User: A lone histidine sits in a loop at one site on the acyl-CoA synthetase/AMP-acid ligase from Methylocaldum. What does this site want from a nanobody?

The target, possibly one domain of the protein, is: MEAHFTVSPEHPALPGHFPGNPVVPGVVILDEIVRLWLEAHPDVRLAGIPAAKFLSVLRPGETCRLRFDATGENSVKFECFSGDRRIAQGRLLFNLIAS

The starting nanobody is: QVQLVESGGGLVQAGGSLRLSCAASGNTFILADAGWYRQTPGSQRELVATIDAIDFDEAGNTNYVDSVKGRFTISGDNAKNTVYLQMSSLKPEDTAVYYCNLKLWDLYTNREYSYWGQGTQVTVSS

This is the structural model for those sequences.
């Protein structure tokens, strides 16, 4: 599964992070990843984010291309790229919502 | 504030097995990497094994010092925030204090920090 997102230069998390050199915080990147996964999979809920690495800086206005790869019954790996730069990688854990 | 607790050490005869555990507790955190190191008195701490925290339940991103390859296996459980070292075919030269090491992310600064446990003694008798 592939998706993408862009963080607005006006995002409220950017002031103070860092003045004169805005950088998207890791928590904002993870929020976008989780949102996109849950939008595509309305039958699950997030159980956790056990591991992640942030490999390059994501700047406001850059598009992050997001790839998901299922690794088990309740687990998915993600990778984010901006052009050829790997931005982040990690894992999500989820549970099925009871019917 | 993160706390790491190693367990599973002890005295074992040569050829025996032990399983070390390292459980992480404290504030909310995201793991980046994990590893086991060992140290004998008068020596520097030596790498034993590392594992990429993203791949805890998959074969792949592990690394071992040559002296333990084929005898030790590092693994982990993301749901329990626990890293393991399965030690088999133990030799007297494996006698050391074993330390776990976790690398964690601070999501605001996007910086990686390294944390160490207090260590657990492993003693292998002939």
């Amino acid at each position: 599964m592939e998706a993408h997102f862009t963080v607005s230069p006006e995002h409220p998390a950017l002031p103070g992070h860092f003045p004169g050199n805005p950088v998207v915080p890791g928590v904002v990147i993870l929020d976008e990843i989780v949102r996109l996964w849950l939008e595509a999979h309305p039958d699950v809920r997030l159980a956790g984010i056990p591991a992640a690495k942030f490999l390059s800086v994501l700047r406001p206005g850059e598009t992050c291309r997001l790839r998901f790869d299922a690794t088990g019954e309740n687990s998915v790996k993600f990778e984010c790229f901006s052009g050829d730069r790997r931005i982040a990688q990690g894992r999500l854990l989820f549970n099925l919502i009871a019917s | 504030q993160v706390q790491l607790v190693e367990s599973g050490g002890g005295l074992v005869q040569a050829g025996g097995s032990l399983r070390l555990s390292c459980a992480a507790s404290g504030n909310t955190f995201i793991l980046a990497d994990a590893g086991w190191y060992r140290q004998t008195p008068g020596s520097q701490r030596e790498l034993v094994a590392t594992i990429d925290a993203i791949d805890f339940d998959e074969a792949g991103n592990t690394n071992y010092v040559d002296s333990v390859k084929g005898r030790f296996t590092i693994s982990g459980d993301n749901a329990k925030n626990t890293v393991y070292l399965q030690m088999s075919s133990l030799k007297p030269e494996d006698t050391a204090v074993y330390y776990c090491n976790l690398k964690l992310w601070d999501l605001y600064t996007n910086r990686e920090y390294s944390y160490w446990g207090q260590g657990t003694q492993v003693t292998v008798s002939s």

Advisor: Structures and outcomes here are computed, with each verdict resting on a predicted interface's score and not on an experiment. Each variant is compared with the parent, the best design so far. Numbering is sequential along each chain, without an antibody scheme. The starting nanobody has no reliable predicted placement on the target, so its contacts are unknown.

User: What do A32W in CDR1 and N110M in CDR3 do?

Advisor: They are expected to hurt. Both put larger, more hydrophobic side chains on the binder's loops, but neither parent nor variant docks convincingly, so no contact explains the loss.

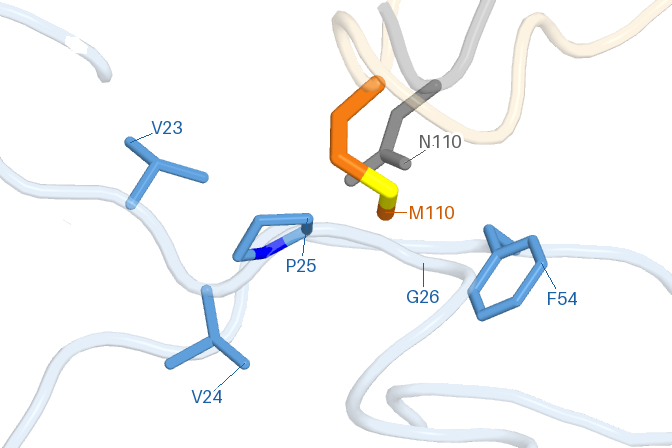
Binder N110M near target P25, G26 and F54, with the old side chain gray, the new one orange and target residues blue. Dashes in these pictures mark polar contacts in a single prediction; the text follows the consensus of the predictions, so the two can differ.

User: How about D52H in CDR2 with Y108I in CDR3?

Advisor: This variant is inferior by the score. The binder gives up a negative charge and an aromatic ring bearing a hydroxyl, and its placement stays too uncertain to say which matters.

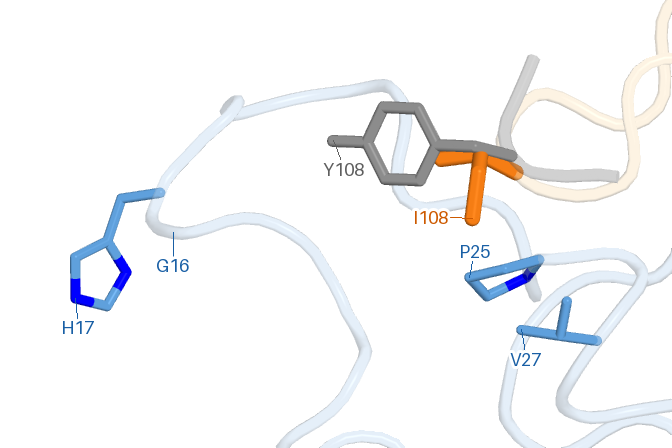
Binder Y108I with target H17, P25 and V27.

User: And I30K in CDR1 with I54Q in CDR2?

Advisor: The pair is expected to hurt. Two branched hydrocarbon side chains become flexible and polar, one positively charged. No trustworthy pose shows what they face.

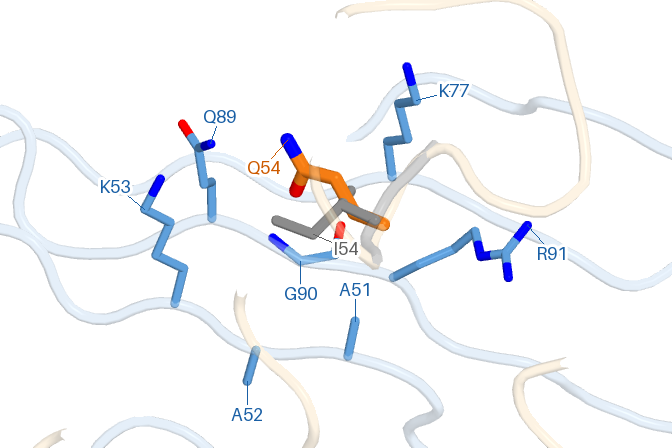
Binder I54Q with target Q89, G90 and R91.

User: What happens with I30L and N110E?

Advisor: The score is about level, so neither substitution is carried forward. The variant does, however, adopt a readable pose. Binder L30 rests against target I49 and A52, a natural setting for leucine. Binder E110 lies against target P25 and hydrogen bonds to the histidine, H17, and to the backbone of target G26. A carboxylate is well suited to accepting such bonds, although these contacts bring no net gain here.

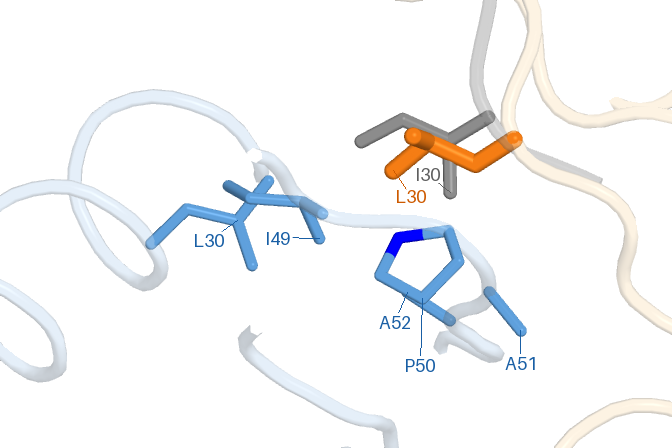
Binder I30L with target I49, P50 and A52.

User: What about L31I in CDR1 and D55Q in CDR2?

Advisor: By the score, that is inferior to the parent. One substitution moves a side-chain branch and the other removes a charge, but there is no dependable view of either at the interface.

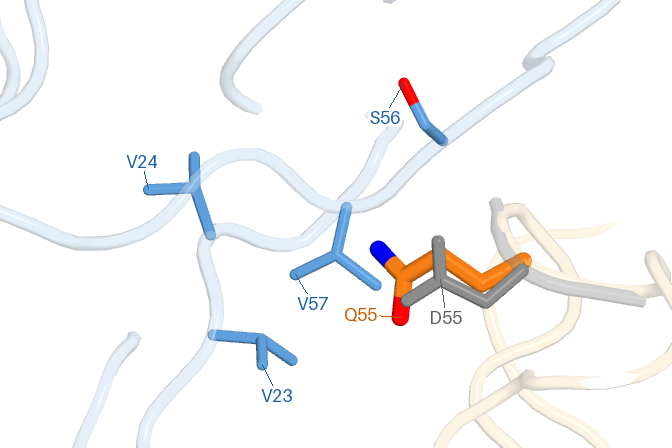
Binder D55Q in superposed models, with target V23, V24, S56 and V57.

User: Suppose I30L is paired with I54D.

Advisor: That combination is expected to hurt. The binder finds no settled position, so leucine at 30 does not guarantee the pose seen when it accompanies N110E.

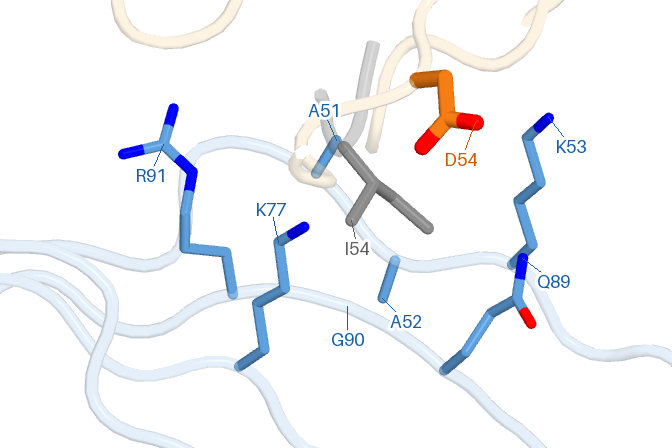
Binder I54D with target K53, G90 and R91.

User: How do L31I and Y108R fare?

Advisor: They come out inferior by the score. L31I has now lost with two different partners, but without reliable contacts or a variant carrying it alone, it cannot take the blame.

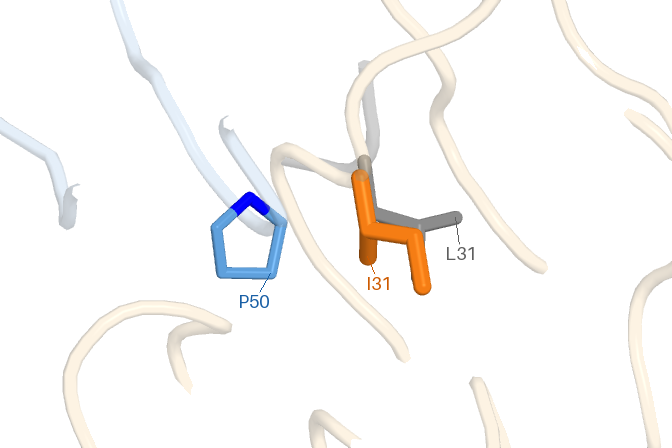
Binder L31I beside target P50.

User: And L31V with E58Y in CDR2?

Advisor: These substitutions are expected to hurt. A CDR1 side chain shortens and a CDR2 acid turns aromatic. The docking remains uncertain and offers no reason for the drop.

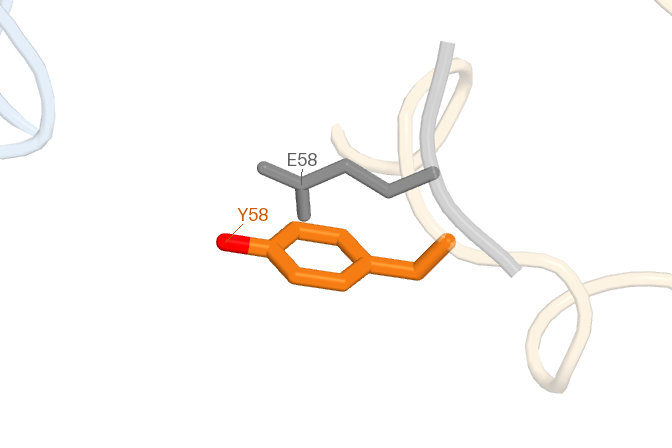
Binder E58Y in superposed models, with no target residue near enough to draw.

User: What of L31G with D57S, also in CDR2?

Advisor: The score rates this variant inferior. Glycine generally loosens a loop and serine drops aspartate's charge, though no firm pose ties either effect to the result.

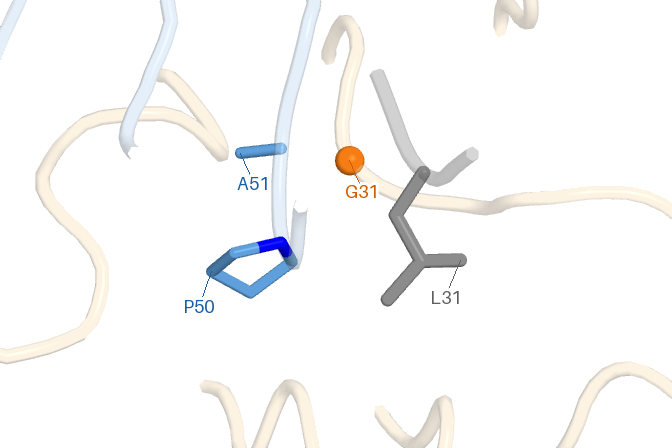
Binder L31G with target P50 and A51.

User: What do A32Q and N110F give?

Advisor: They give a variant inferior by the score. Its contacts are unresolved, like the parent's. Phenylalanine cannot accept the hydrogen bonds that glutamate makes at binder position 110, but the added bulk at 32 could matter too.

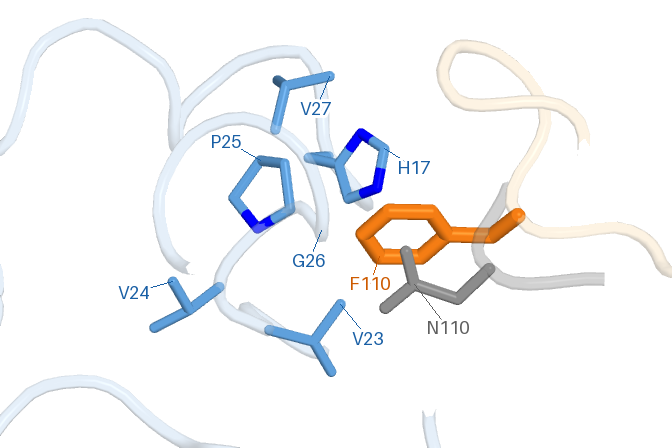
Binder N110F with target H17, P25 and G26.

User: How about two tryptophans, I30W and N110W?

Advisor: They are expected to hurt, and the large rings produce no convincing pose. Methionine, phenylalanine and tryptophan at binder position 110 all appear in losing pairs, which suggests that hydrophobic bulk is of little use there.

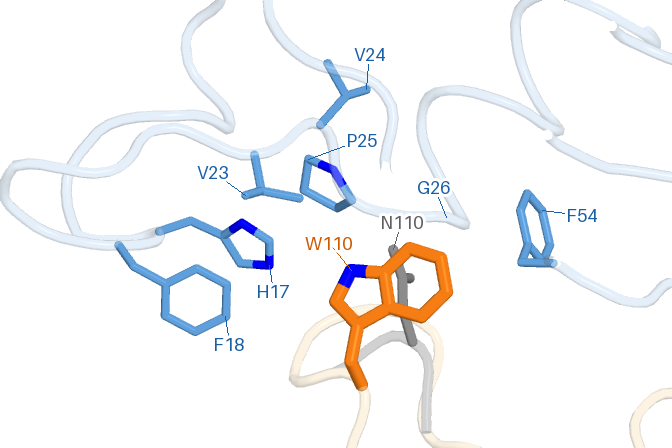
Binder N110W with target H17, F18, P25 and F54.

User: And L107P with Y108R, neighbours in CDR3?

Advisor: This variant is inferior by the score, leaving the starting sequence as the parent. Proline restricts the backbone and arginine adds positive charge, but the uncertain placement leaves the cause open.

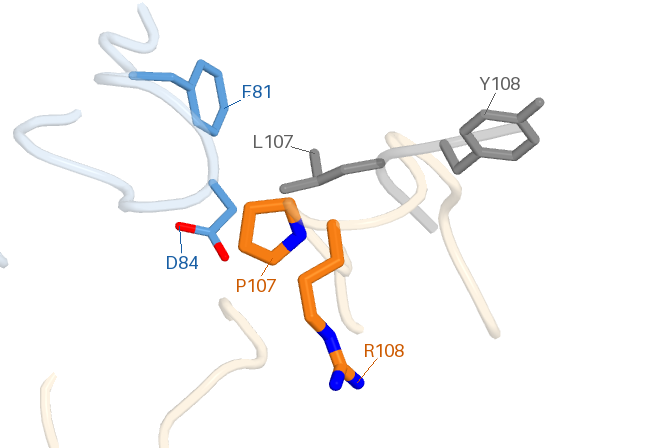
Binder L107P and Y108R in superposed models, with target F81 and D84.

User: What happens with I54A and N110D?

Advisor: Together they are expected to help greatly, and this variant becomes the parent. Where the old residues had no definable contacts, binder A54 now nestles against target G90. Binder D110 lies against target P25 and hydrogen bonds to target H17 and the G26 backbone.

Glycine has no side chain, so a small alanine plausibly lets CDR2 approach that target strand closely. This would fit the losses with glutamine and aspartate at 54. D110 repeats the contacts of E110, suggesting that an acid suits this spot. Neither substitution appears alone, so the credit belongs to the pair.

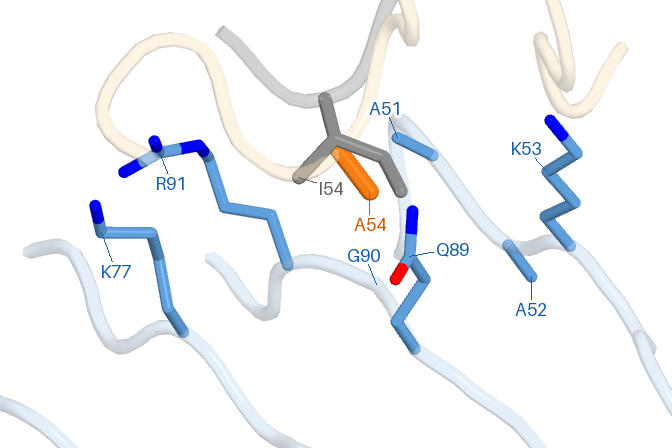
Binder I54A with target Q89, G90 and R91.

User: From that parent, what do A32D and W105L do?

Advisor: They are expected to hurt badly. In the parent, binder A32 touches target K53, while W105 in CDR3 covers target G26, V27 and L30 on a helix and F54 on a strand. The variant loses its defined pose. Leucine may be too small to span that hydrophobic patch, or aspartate may fit poorly at 32 despite the nearby lysine.

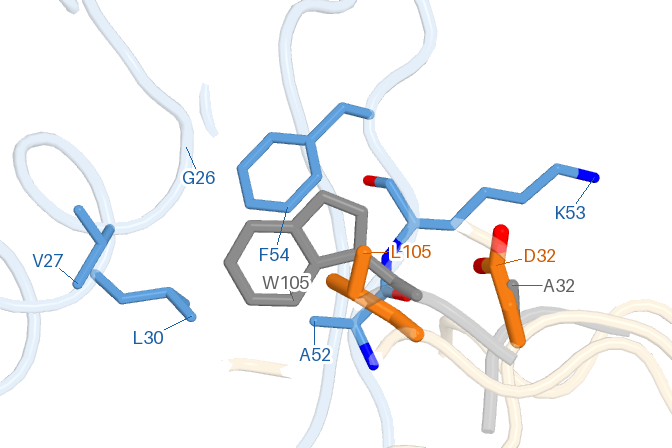
Binder W105L and A32D in superposed models, with target V27, L30, K53 and F54.

User: How do D52N and D55E compare?

Advisor: The variant is far inferior by the score. The parent's D52 forms a salt bridge with target K53 and a hydrogen bond to target Q89, and its D55 pairs with target K77. After the substitutions, the binder can no longer be placed reliably. Asparagine keeps the shape but loses the charge, while glutamate keeps the charge but adds length, so these pairings may depend on charge, reach or both.

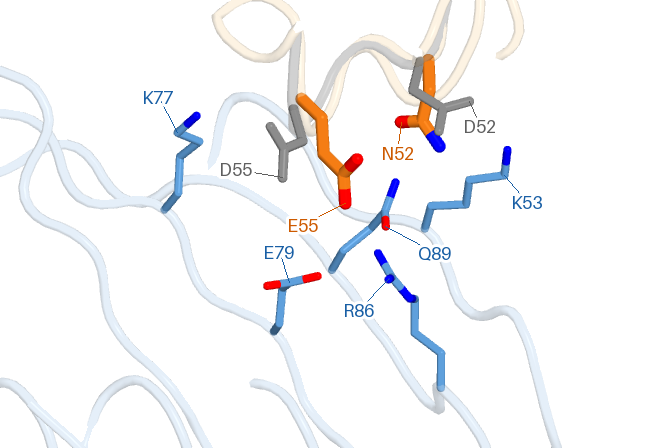
Binder D55E and D52N in superposed models, with target K53, K77 and Q89.

User: What about D52Q with A54H?

Advisor: This pair is expected to hurt severely. Binder D52's links to target K53 and Q89, and binder A54's fit against target G90, give way to an uncertain pose. Glutamine cannot form the salt bridge, and histidine may crowd the strand. Either reading fits the other variants at these positions.

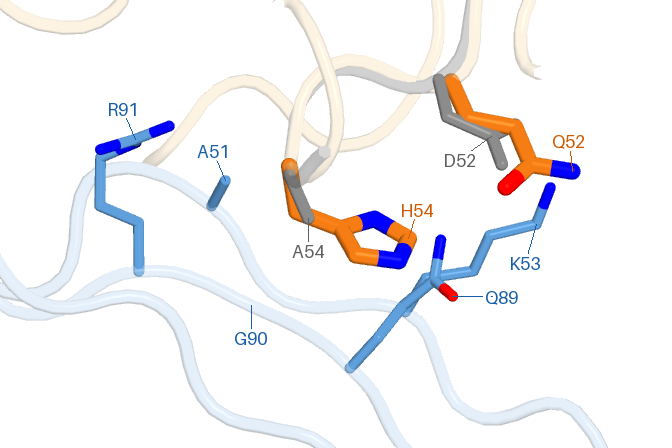
Binder A54H and D52Q in superposed models, with target K53, Q89 and G90.

User: And E58D in CDR2 with L104V in CDR3?

Advisor: This variant is superior by the score, and both substitutions are kept. Binder E58 has no consistent partner on the target, whereas D58 forms salt bridges with target K77 and R91. Binder position 104 makes no lasting contact as either leucine or valine. The shorter acid, apparently better placed between two positive charges, is the likelier cause, but an indirect effect of valine on CDR3 cannot be excluded.

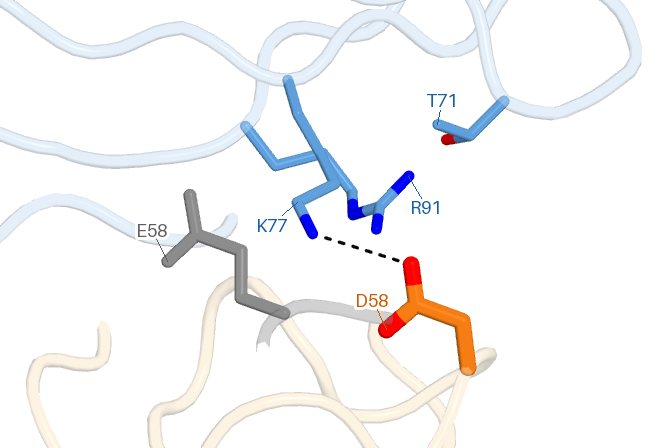
Binder E58D in superposed models, with target T71, K77 and R91.

User: Which design is best overall?

Advisor: The one carrying I54A, E58D, L104V and N110D. It is far superior to the start by the score, and its interface is predicted with moderate confidence.

Its sequence is: QVQLVESGGGLVQAGGSLRLSCAASGNTFILADAGWYRQTPGSQRELVATIDAADFDDAGNTNYVDSVKGRFTISGDNAKNTVYLQMSSLKPEDTAVYYCNLKVWDLYTDREYSYWGQGTQVTVSS

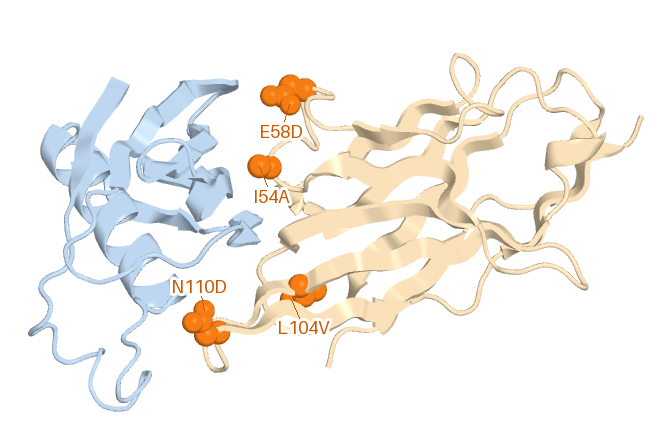
The whole final complex, with the target pale blue, the binder pale orange and side chains that differ from the start as orange spheres.

User: So what does this target want from a binder?

Advisor: The predictions favor short acids facing the target's positively charged strands. Binder D33 and D52 pair with target K53, binder D55 with target K77, and binder D58 with target K77 and R91. Amid these acids, a small alanine at binder position 54 sits against target G90 and hydrogen bonds through its backbone to target R91.

Hydrophobic side chains appear useful in particular places. Binder W105 covers the patch around target V27, L30 and F54, and binder I30 meets target I49, A51 and A52. Next door, binder L31 makes backbone hydrogen bonds with target P50 and A52, while framework N78 touches target P50 and hydrogen bonds to target R91.

At binder position 110, the predictions favor an acid that lies against target P25 and accepts a hydrogen bond from the G26 backbone. Its bond to target H17 is not among the final design's contacts, so that link is less certain.

They disfavor hydrophobic bulk at binder position 110, anything tried that is larger than alanine at 32 or 54, neutralizing D52, altering D55 and shrinking W105. Each warning comes from paired substitutions, so its attribution to a single position remains an inference.